# Substitutions in a minibinder against SlyA

The target was the transcriptional regulator SlyA from Gammaproteobacteria.

Target sequence: MYLKGTLNLTSHAEKRTHQSQTTSENRENTGKRIAAVARQWRTALDGRLKPTGLSQAKWLVLLDIKRQGEGRLQKELAKNLGVEGPTLVRTLDALEAIELVQRRSGITDRRAKTVHLTERAHALVGEVEQSAAHLREEILDGITSNDMEVFLTVLDRMSSNIKNLNQSSAD

Starting binder: SSSVSREALLDALRRGGPEAYSEIRSIAFRLFGAAVELEDRADDDDEEARAVIRRLLDEGYFLFDVLEEYRNE

In silico complex, binder last:
Amino acid sequence: MYLKGTLNLTSHAEKRTHQSQTTSENRENTGKRIAAVARQWRTALDGRLKPTGLSQAKWLVLLDIKRQGEGRLQKELAKNLGVEGPTLVRTLDALEAIELVQRRSGITDRRAKTVHLTERAHALVGEVEQSAAHLREEILDGITSNDMEVFLTVLDRMSSNIKNLNQSSAD
Amino acid sequence: SSSVSREALLDALRRGGPEAYSEIRSIAFRLFGAAVELEDRADDDDEEARAVIRRLLDEGYFLFDVLEEYRNE
């Protein structure tokens, strides 16, 4: 004789309700979770680069130049990093003082400054980039290629949706 | 002299492998980091501080160059 035939039905109803609530909570927490992971990743990299004495502002510039190439416009670098022009100027001044970068005036437009690594900087900047790459491998450990592909696709979709909101607003 | 020191460091890297590399890299970053910290605090016209900064940078960059030379062997 069954003692609790309805227990199974109650369990199914609770499972469905839980799944619906969990999905809603995940969507509500998406932005906060992305921000938390980004903060944690940045903090971890700061820890790995602490012996260099380089602030986050400084090593972000160096890694961007290494990744994107030397000789890019200063204003383009500021745009890529999402920082104000005067803030980038202060960072570049400090990097020049420690002989990591140099700025050059453009031939056709002297107000258009380009940013270059010094010859002395290449070995050091290579070690900084290697530290960033090693940390990335540790953070991404255990993530399958398929899960990574799905994740990046989702991030791209969110980025596109945000851009579309801005374009609609500009009208 | 710098020549003898360079060869001694390369010999240490060849013998010690990854551990020696990590140790020399750590020293290079500490020298560079001390230069960065002093540069952040020093006045532009503090000639003594500027000379120390230059020496620390030169030593740090020298070690980074040795590490790069070893990697390219």

All structures and binding changes described here were predicted computationally, and none was observed in an experiment.

## Asp65Glu/Glu68Leu/Arg71Ser

On the binder's third helix, Asp65 grazed target Ala123, Glu68 rested against it, and Arg71 formed a salt bridge with target Glu127. The mutant underperformed in silico, so the starting design remained the baseline. Leu68 kept the Ala123 contact and Glu65 also brushed target Arg120, but Ser71 made no lasting contact. Losing the charge pair was a plausible cause.

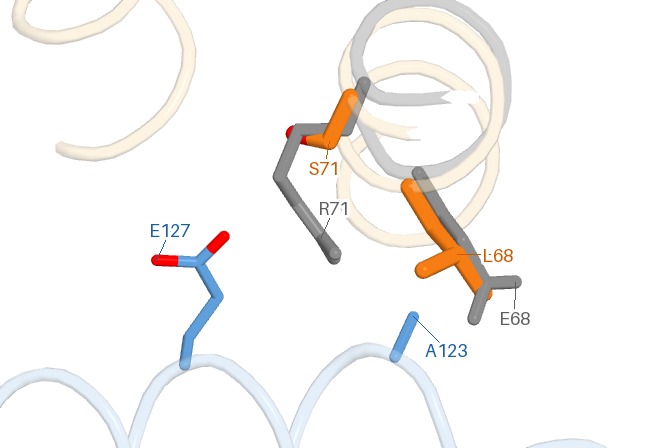
Glu68Leu/Arg71Ser near target Ala123 and Glu127, with old side chains in gray, new ones in orange and target residues in blue. Each close-up shows one of several predicted models, with close polar atoms joined by dashes; some don't hold up in repeat predictions, and the text doesn't count them.

## Arg25Met/Glu39Ala/Phe64Leu

On the binder's second helix, Arg25 formed a salt bridge with target Glu127 and hydrogen-bonded to its backbone and to Ser131, while Glu39 lay against target Ala97 and Ile98. Phe64, on the third helix, covered target Ala123, Leu124 and Glu127.

This was a far poorer predicted binder, with no reliable placement on the target. Methionine cannot replace arginine's charge, and the other two substitutions removed bulk, so any of them could have contributed.

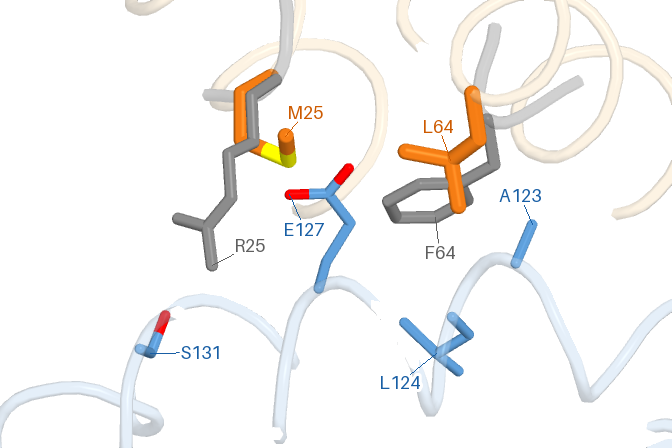
Phe64Leu and Arg25Met beside target Ala123, Leu124, Glu127 and Ser131.

## Arg25Leu/Phe32Tyr

Binder Arg25 bonded to target Glu127 and Ser131, and Phe32, further along the second helix, sat among target Leu54, Ile98, Leu100 and Leu124. The modelled interface deteriorated sharply, and the binder's position became uncertain. Leucine offered no polar bonds, while tyrosine may have pushed a hydroxyl into a greasy patch.

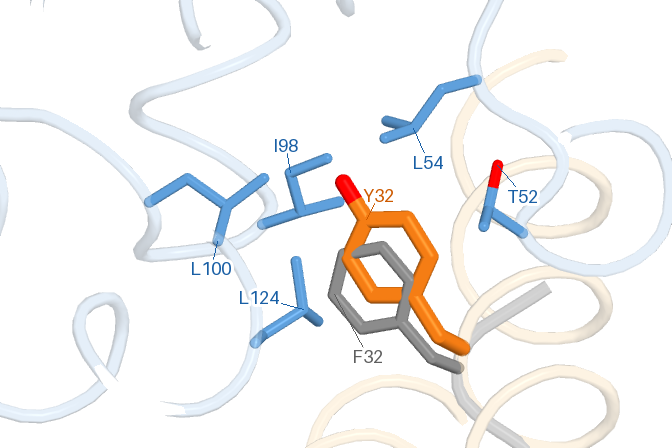
Phe32Tyr, overlaid on the baseline pose, with target Thr52, Leu54, Ile98, Leu100 and Leu124.

## Arg25Lys/Phe29Leu/Phe32Ile

These substitutions ran along one face of the binder's second helix. Arg25 paired with target Glu127, Phe29 touched target Pro51, Thr52 and Glu127, and Phe32 occupied the patch around target Leu54 and Leu124. The mutant underperformed badly in silico and could not be placed with confidence. Charge and hydrophobicity were both conserved, which suggested that side-chain shape and reach mattered too.

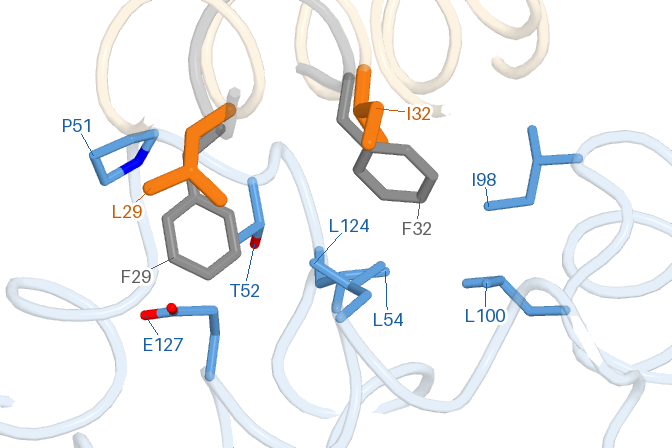
Phe29Leu/Phe32Ile with target Pro51, Thr52, Leu54, Ile98, Leu100, Leu124 and Glu127.

## Val36Gln/Glu39Phe

Late in the binder's second helix, Val36 nestled against target Gly53 and Ile98, and Glu39 against target Ala97 and Ile98. The pair of substitutions was predicted to destabilize the complex. Gln36 kept Ile98 and hydrogen-bonded to target Lys58 but lost Gly53, while Phe39 met target Ala94 and Ala97. The new bond perhaps did not repay the loss of valine's compact fit.

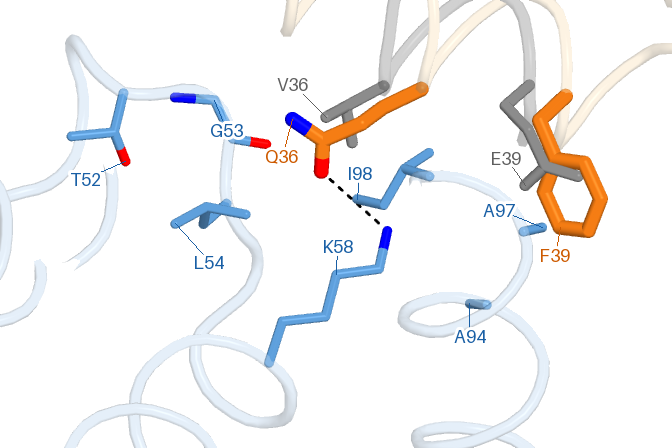
Val36Gln/Glu39Phe among target Gly53, Lys58, Ala94, Ala97 and Ile98.

## Tyr21Pro/Asp65Glu

Tyr21, early in the binder's second helix, leaned on target Glu127 and hydrogen-bonded to it. Binder Asp65 only skimmed target Ala123. This mutant outperformed the starting design in silico and became the baseline.

Pro21 made no persistent contact, and Glu65 still just skimmed Ala123. Elsewhere, binder Glu19 gained a hydrogen bond to target His134, and Arg25 settled against target Gln130 and Ser131, giving up its hydrogen bond to the latter. Binder Phe32 lost target Ile98, and Tyr61 lost a hydrogen bond to the target's Glu99 backbone. Proline is often tolerated near the start of a helix, and removing the tyrosine may have let this end seat differently, though neither substitution was tested alone.

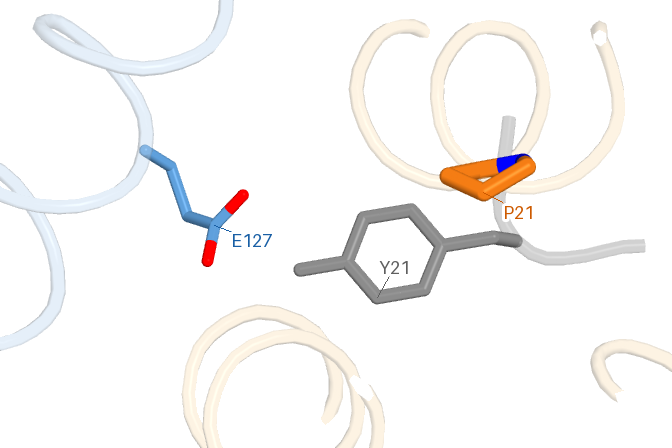
Tyr21Pro next to target Glu127.

## Pro21Tyr/Glu39Ala/Tyr61Phe

Binder Pro21 stood clear of the target, while Glu39 touched target Ala94, Ala97 and Ile98. Tyr61, on the third helix, hydrogen-bonded to the target's Ile98 backbone and lay against Leu100 and Arg120.

The result was a much poorer predicted binder. Tyr21 regained Glu127, but the bond from binder Glu19 to target His134 disappeared, as did Arg25's contact with target Gln130. Ala39 hardly reached Ile98, and Phe61 touched target Glu99, Leu100 and Arg120 without the hydrogen bond. Undoing the proline and shortening residue 39 were both plausible costs.

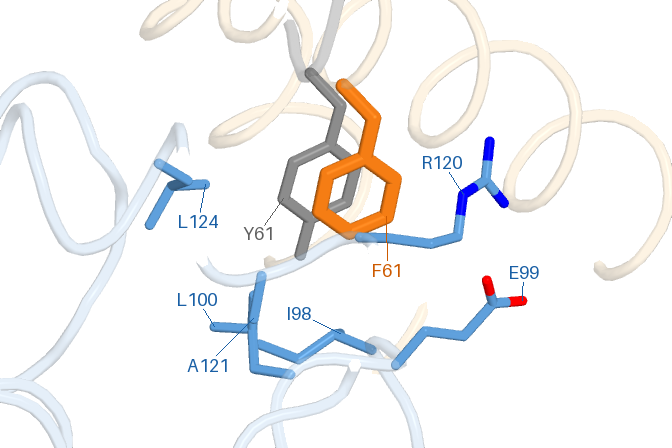
Tyr61Phe with target Ile98, Glu99, Leu100, Arg120 and Leu124.

## Phe29Lys/Arg71Tyr

In the baseline, binder Phe29 was surrounded by target Leu49, Pro51, Thr52, Leu124, Glu127, Val128 and Ser131. Arg71 paired with target Glu127 and rested on Gln130. The modelled interface deteriorated severely, leaving no dependable arrangement of the two chains. Lysine would have brought a charge into a largely nonpolar pocket, and tyrosine could not form the salt bridge.

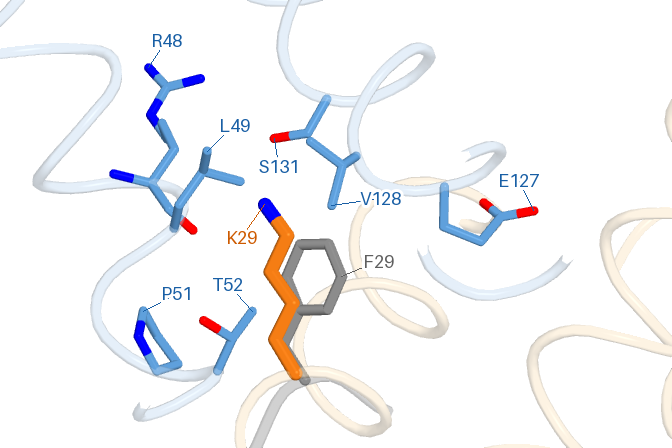
Phe29Lys, overlaid on the baseline pose, with target Arg48, Leu49, Pro51, Thr52, Glu127, Val128 and Ser131.

## Ser22Asp/Arg71Phe

Ser22, on the binder's second helix, brushed target His134, and Arg71 met target Glu127 and Gln130. These substitutions were predicted to destabilize the complex strongly. Asp22 gained a hydrogen bond and closer contact with His134, but Phe71 held on to nothing. Binder Phe29, Val36 and Tyr61 also lost target Leu49, Gly53 and Leu100, respectively. The missing salt bridge and looser packing probably outweighed the new bond.

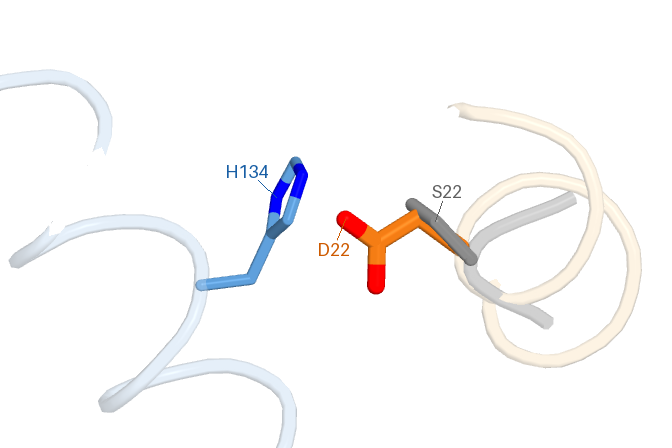
Ser22Asp beside target His134.

## Ala28Gly/Phe32Leu/Tyr61Phe

Ala28, on the binder's second helix, had no lasting target contact. Phe32 touched target Thr52, Leu54, Leu100 and Leu124, and Tyr61 met target Leu100, Arg120 and the Ile98 backbone. The modelled interface improved, and this mutant was carried forward as the baseline.

Gly28 remained out of contact, and Leu32 kept only Thr52 and Leu124. Phe61 gave up the backbone hydrogen bond and lay along target Arg120, Ala123 and Leu124, while binder Phe64 lost Ala123. The contacts alone did not explain the gain. Tyr61Phe had also appeared in a much poorer predicted binder, so one possibility was that the smaller residue 32 let the ring settle differently.

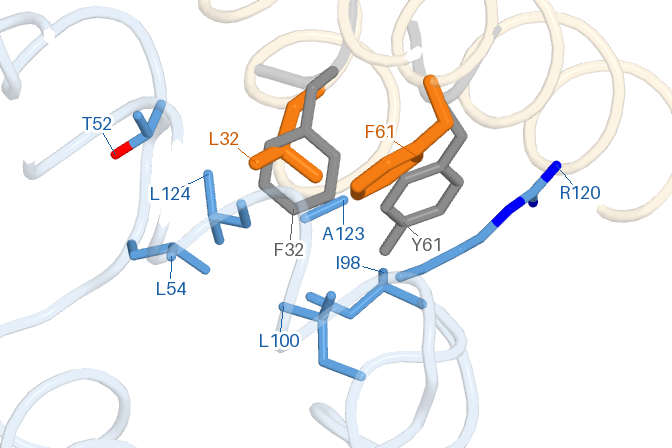
Tyr61Phe and Phe32Leu with target Thr52, Leu54, Ile98, Leu100, Arg120, Ala123 and Leu124.

## Glu39Met/Arg54Asn/Phe61Tyr

Binder Glu39 touched target Ala94, Ala97 and Ile98. On the third helix, Arg54 grazed target Glu99, and Phe61 covered target Arg120, Ala123 and Leu124. The mutant underperformed the baseline in silico.

Met39 lost Ala94, and Asn54 made no stable contact. Tyr61 recovered its bond to the target's Ile98 backbone but left Ala123 and Leu124, and binder Glu19 lost target His134. The hydroxyl may have drawn the ring away from a useful nonpolar surface, although it was not the only change.

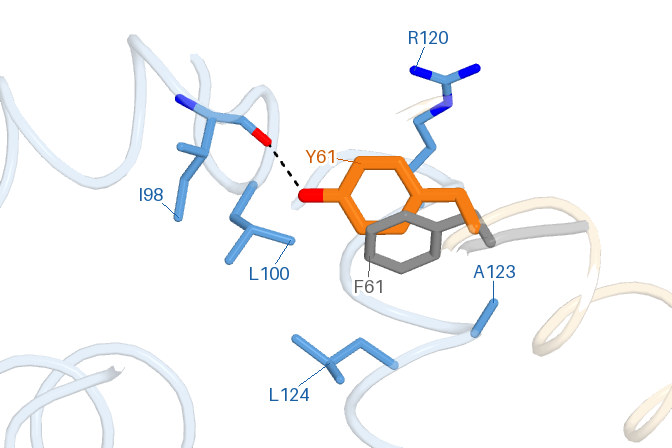
Phe61Tyr with target Ile98, Leu100, Arg120, Ala123 and Leu124.

## Arg25Tyr/Val36Ala/Phe61Ile

Binder Arg25 paired with target Glu127 and lay along Gln130 and Ser131. Val36 met target Gly53 and Ile98, and Phe61 the stretch around target Ala123. Predicted binding was far poorer, and no convincing pose emerged. Removing a charge while shrinking two hydrophobic side chains probably weakened several parts of the interface at once.

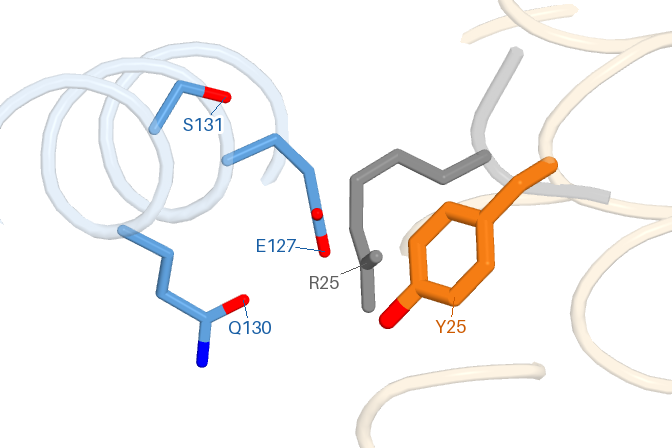
Arg25Tyr near target Glu127, Gln130 and Ser131.

## Phe29Leu/Asp58Glu/Phe64Leu

Binder Phe29 filled the pocket between target Pro51 and Val128, and Phe64 covered target Leu124 and Glu127. Asp58, on the third helix, formed a salt bridge with target Arg120, close to the like-charged Glu99. In silico the mutant underperformed by a wide margin, with its placement unresolved. Glu58 kept the charge, so the two lost rings were the likelier cause.

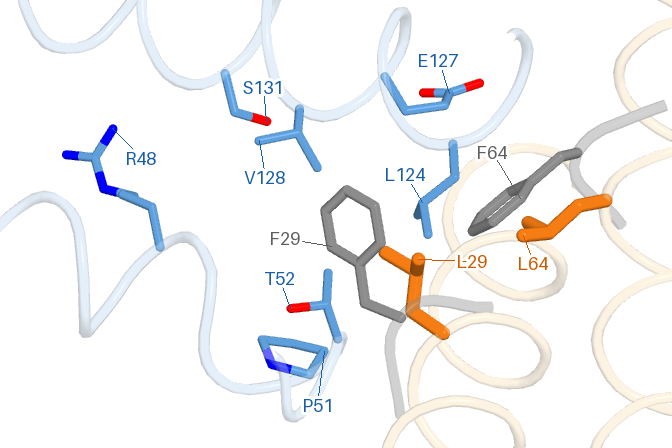
Phe29Leu/Phe64Leu with target Arg48, Pro51, Thr52, Leu124, Glu127, Val128 and Ser131.

## Glu19Ala/Arg25Gln/Phe64Ala

Glu19, early in the binder's second helix, hydrogen-bonded to target His134 near the like-charged Glu138. Binder Arg25 and Phe64 both engaged target Glu127. The substitutions were predicted to destabilize the complex greatly. The binder shifted position, and none of the new side chains kept a consistent target contact. Too little may have remained to hold the original orientation.

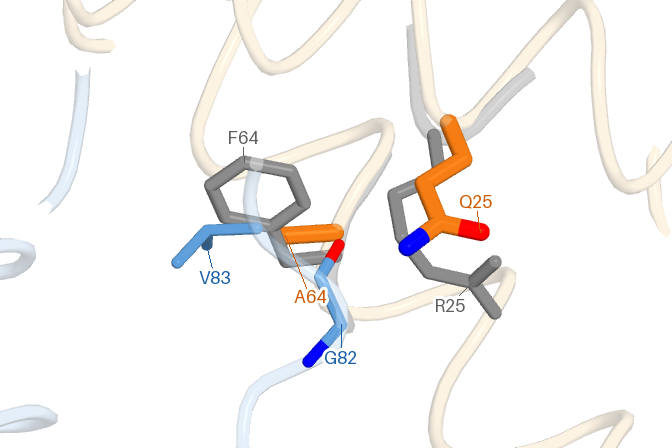
Arg25Gln/Phe64Ala, with the baseline binder overlaid on the mutant's pose, alongside target Gly82 and Val83.

## Arg25Phe/Leu32Phe/Glu39Lys

Along the binder's second helix, Arg25 paired with target Glu127, Leu32 touched target Thr52 and Leu124, and Glu39 met target Ala94, Ala97 and Ile98. The modelled interface deteriorated drastically, and no trustworthy pose was found. Phe32 had been accommodated in earlier baselines, so suspicion fell more on the lost Arg25 salt bridge and the charge reversal at 39.

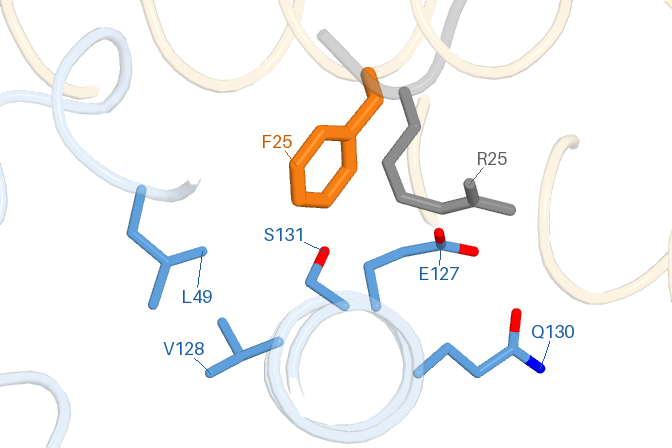
Arg25Phe with target Leu49, Glu127, Val128, Gln130 and Ser131.

## Arg25Lys/Glu39Lys/Phe62Tyr

Binder Arg25 engaged target Glu127, Gln130 and Ser131, and Glu39 the patch around target Ala97. Phe62, on the third helix, had no regular target contact. This mutant was a far poorer predicted binder.

Even so, Lys25 kept the salt bridge and hydrogen-bonded to Gln130, Ser131 and the Glu127 backbone. Tyr62 brushed target Arg120, which gained a salt bridge with binder Glu65. However, Lys39 scarcely reached Ala97, and binder Glu19, Phe29 and Leu57 lost target His134, Leu124 and Glu99, respectively. The added polar bonds apparently did not compensate for these losses.

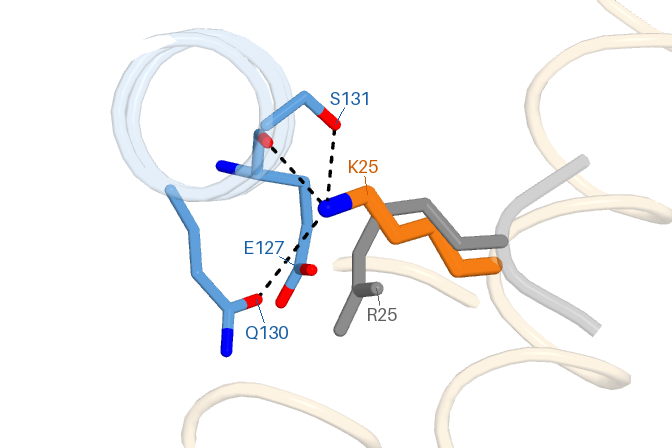
Arg25Lys beside target Glu127, Gln130 and Ser131.

## Glu39Tyr/Leu57Ile/Leu67Ile

Binder Glu39 lay against target Ala94, Ala97 and Ile98. On the third helix, Leu57 touched target Ile98 and Glu99, and Leu67 touched target Glu127. The mutant underperformed heavily in silico, and its docking was uncertain. Isoleucine branches nearer the backbone and suits helices less well than leucine, while tyrosine may have fitted poorly at 39, but no new contacts were available to settle the cause.

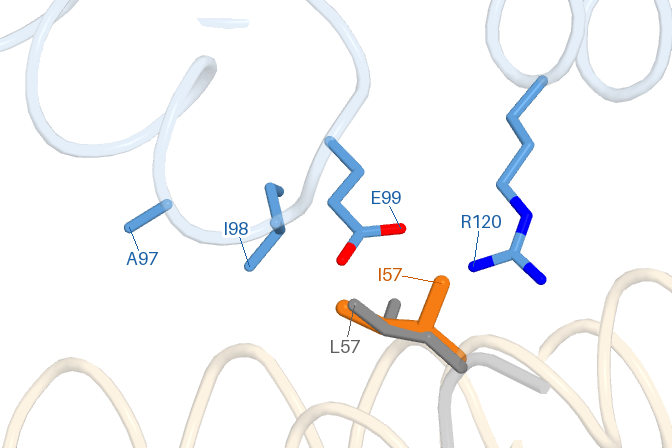
Leu57Ile, overlaid on the baseline pose, with target Ala97, Ile98, Glu99 and Arg120.

## Phe29Ser/Phe64Ile

Binder Phe29 occupied its pocket, and Phe64 lay over target Leu124 and Glu127, which both rings touched. Replacing them was predicted to destabilize the complex severely, and the binder had no well-defined position. Serine would have left the pocket mostly empty, and isoleucine lacked the ring's broad face.

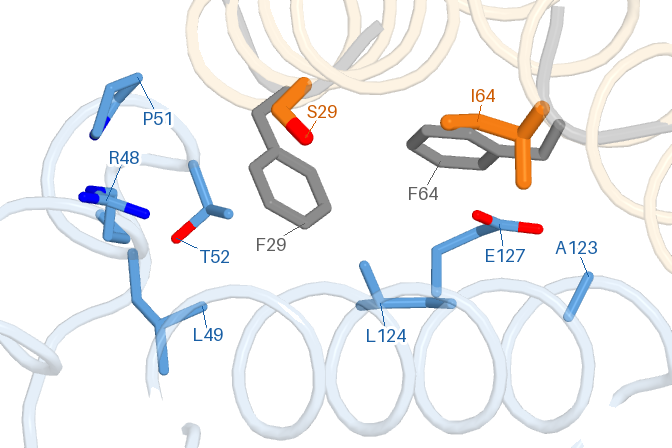
Phe29Ser/Phe64Ile, overlaid on the baseline pose, with target Arg48, Leu49, Pro51, Thr52, Ala123, Leu124 and Glu127.

## What the predictions favored for SlyA

The best design carried Tyr21Pro/Ala28Gly/Phe32Leu/Tyr61Phe/Asp65Glu. It was a far better predicted binder than the starting design, with a confidently modelled interface.

Final binder: SSSVSREALLDALRRGGPEAPSEIRSIGFRLLGAAVELEDRADDDDEEARAVIRRLLDEGFFLFEVLEEYRNE

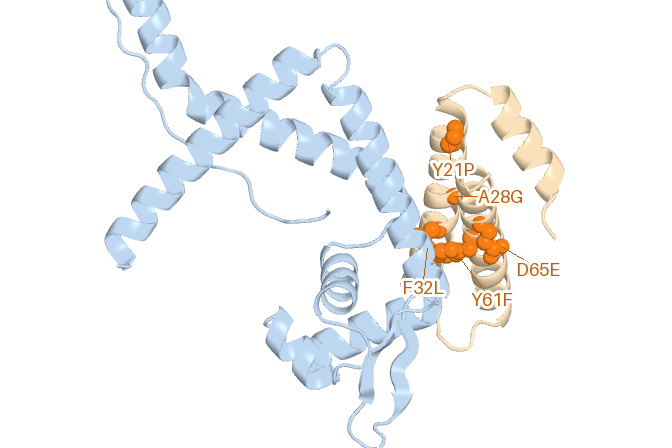
The final complex, with the target in pale blue, the binder in pale orange and side chains that differ from the start as orange spheres.

Every mutant combined substitutions, so the preferences at single positions remained inferences. The predictions favored a hydrophobic center, with binder Phe29 in the pocket lined by target Leu49, Pro51, Thr52 and Val128, and binder Leu32, Phe61 and Phe64 gathered around target Leu124. Compact Val36 and Leu57 extended this surface over target Ile98, with Glu39 alongside.

Around that center, the predictions favored binder Arg25 and Arg71 pairing with target Glu127, Asp58 pairing with target Arg120, and Glu19 reaching target His134. Proline at binder position 21 was associated with that last contact.

The changes to avoid, on this evidence, were replacing the rings at binder positions 29 and 64 with smaller or polar side chains, giving up either arginine (even for lysine at 25), and replacing Glu39, since every such mutant was a poorer predicted binder. An extra hydrogen bond was not favored when it came with lost packing or a lost salt bridge to target Glu127.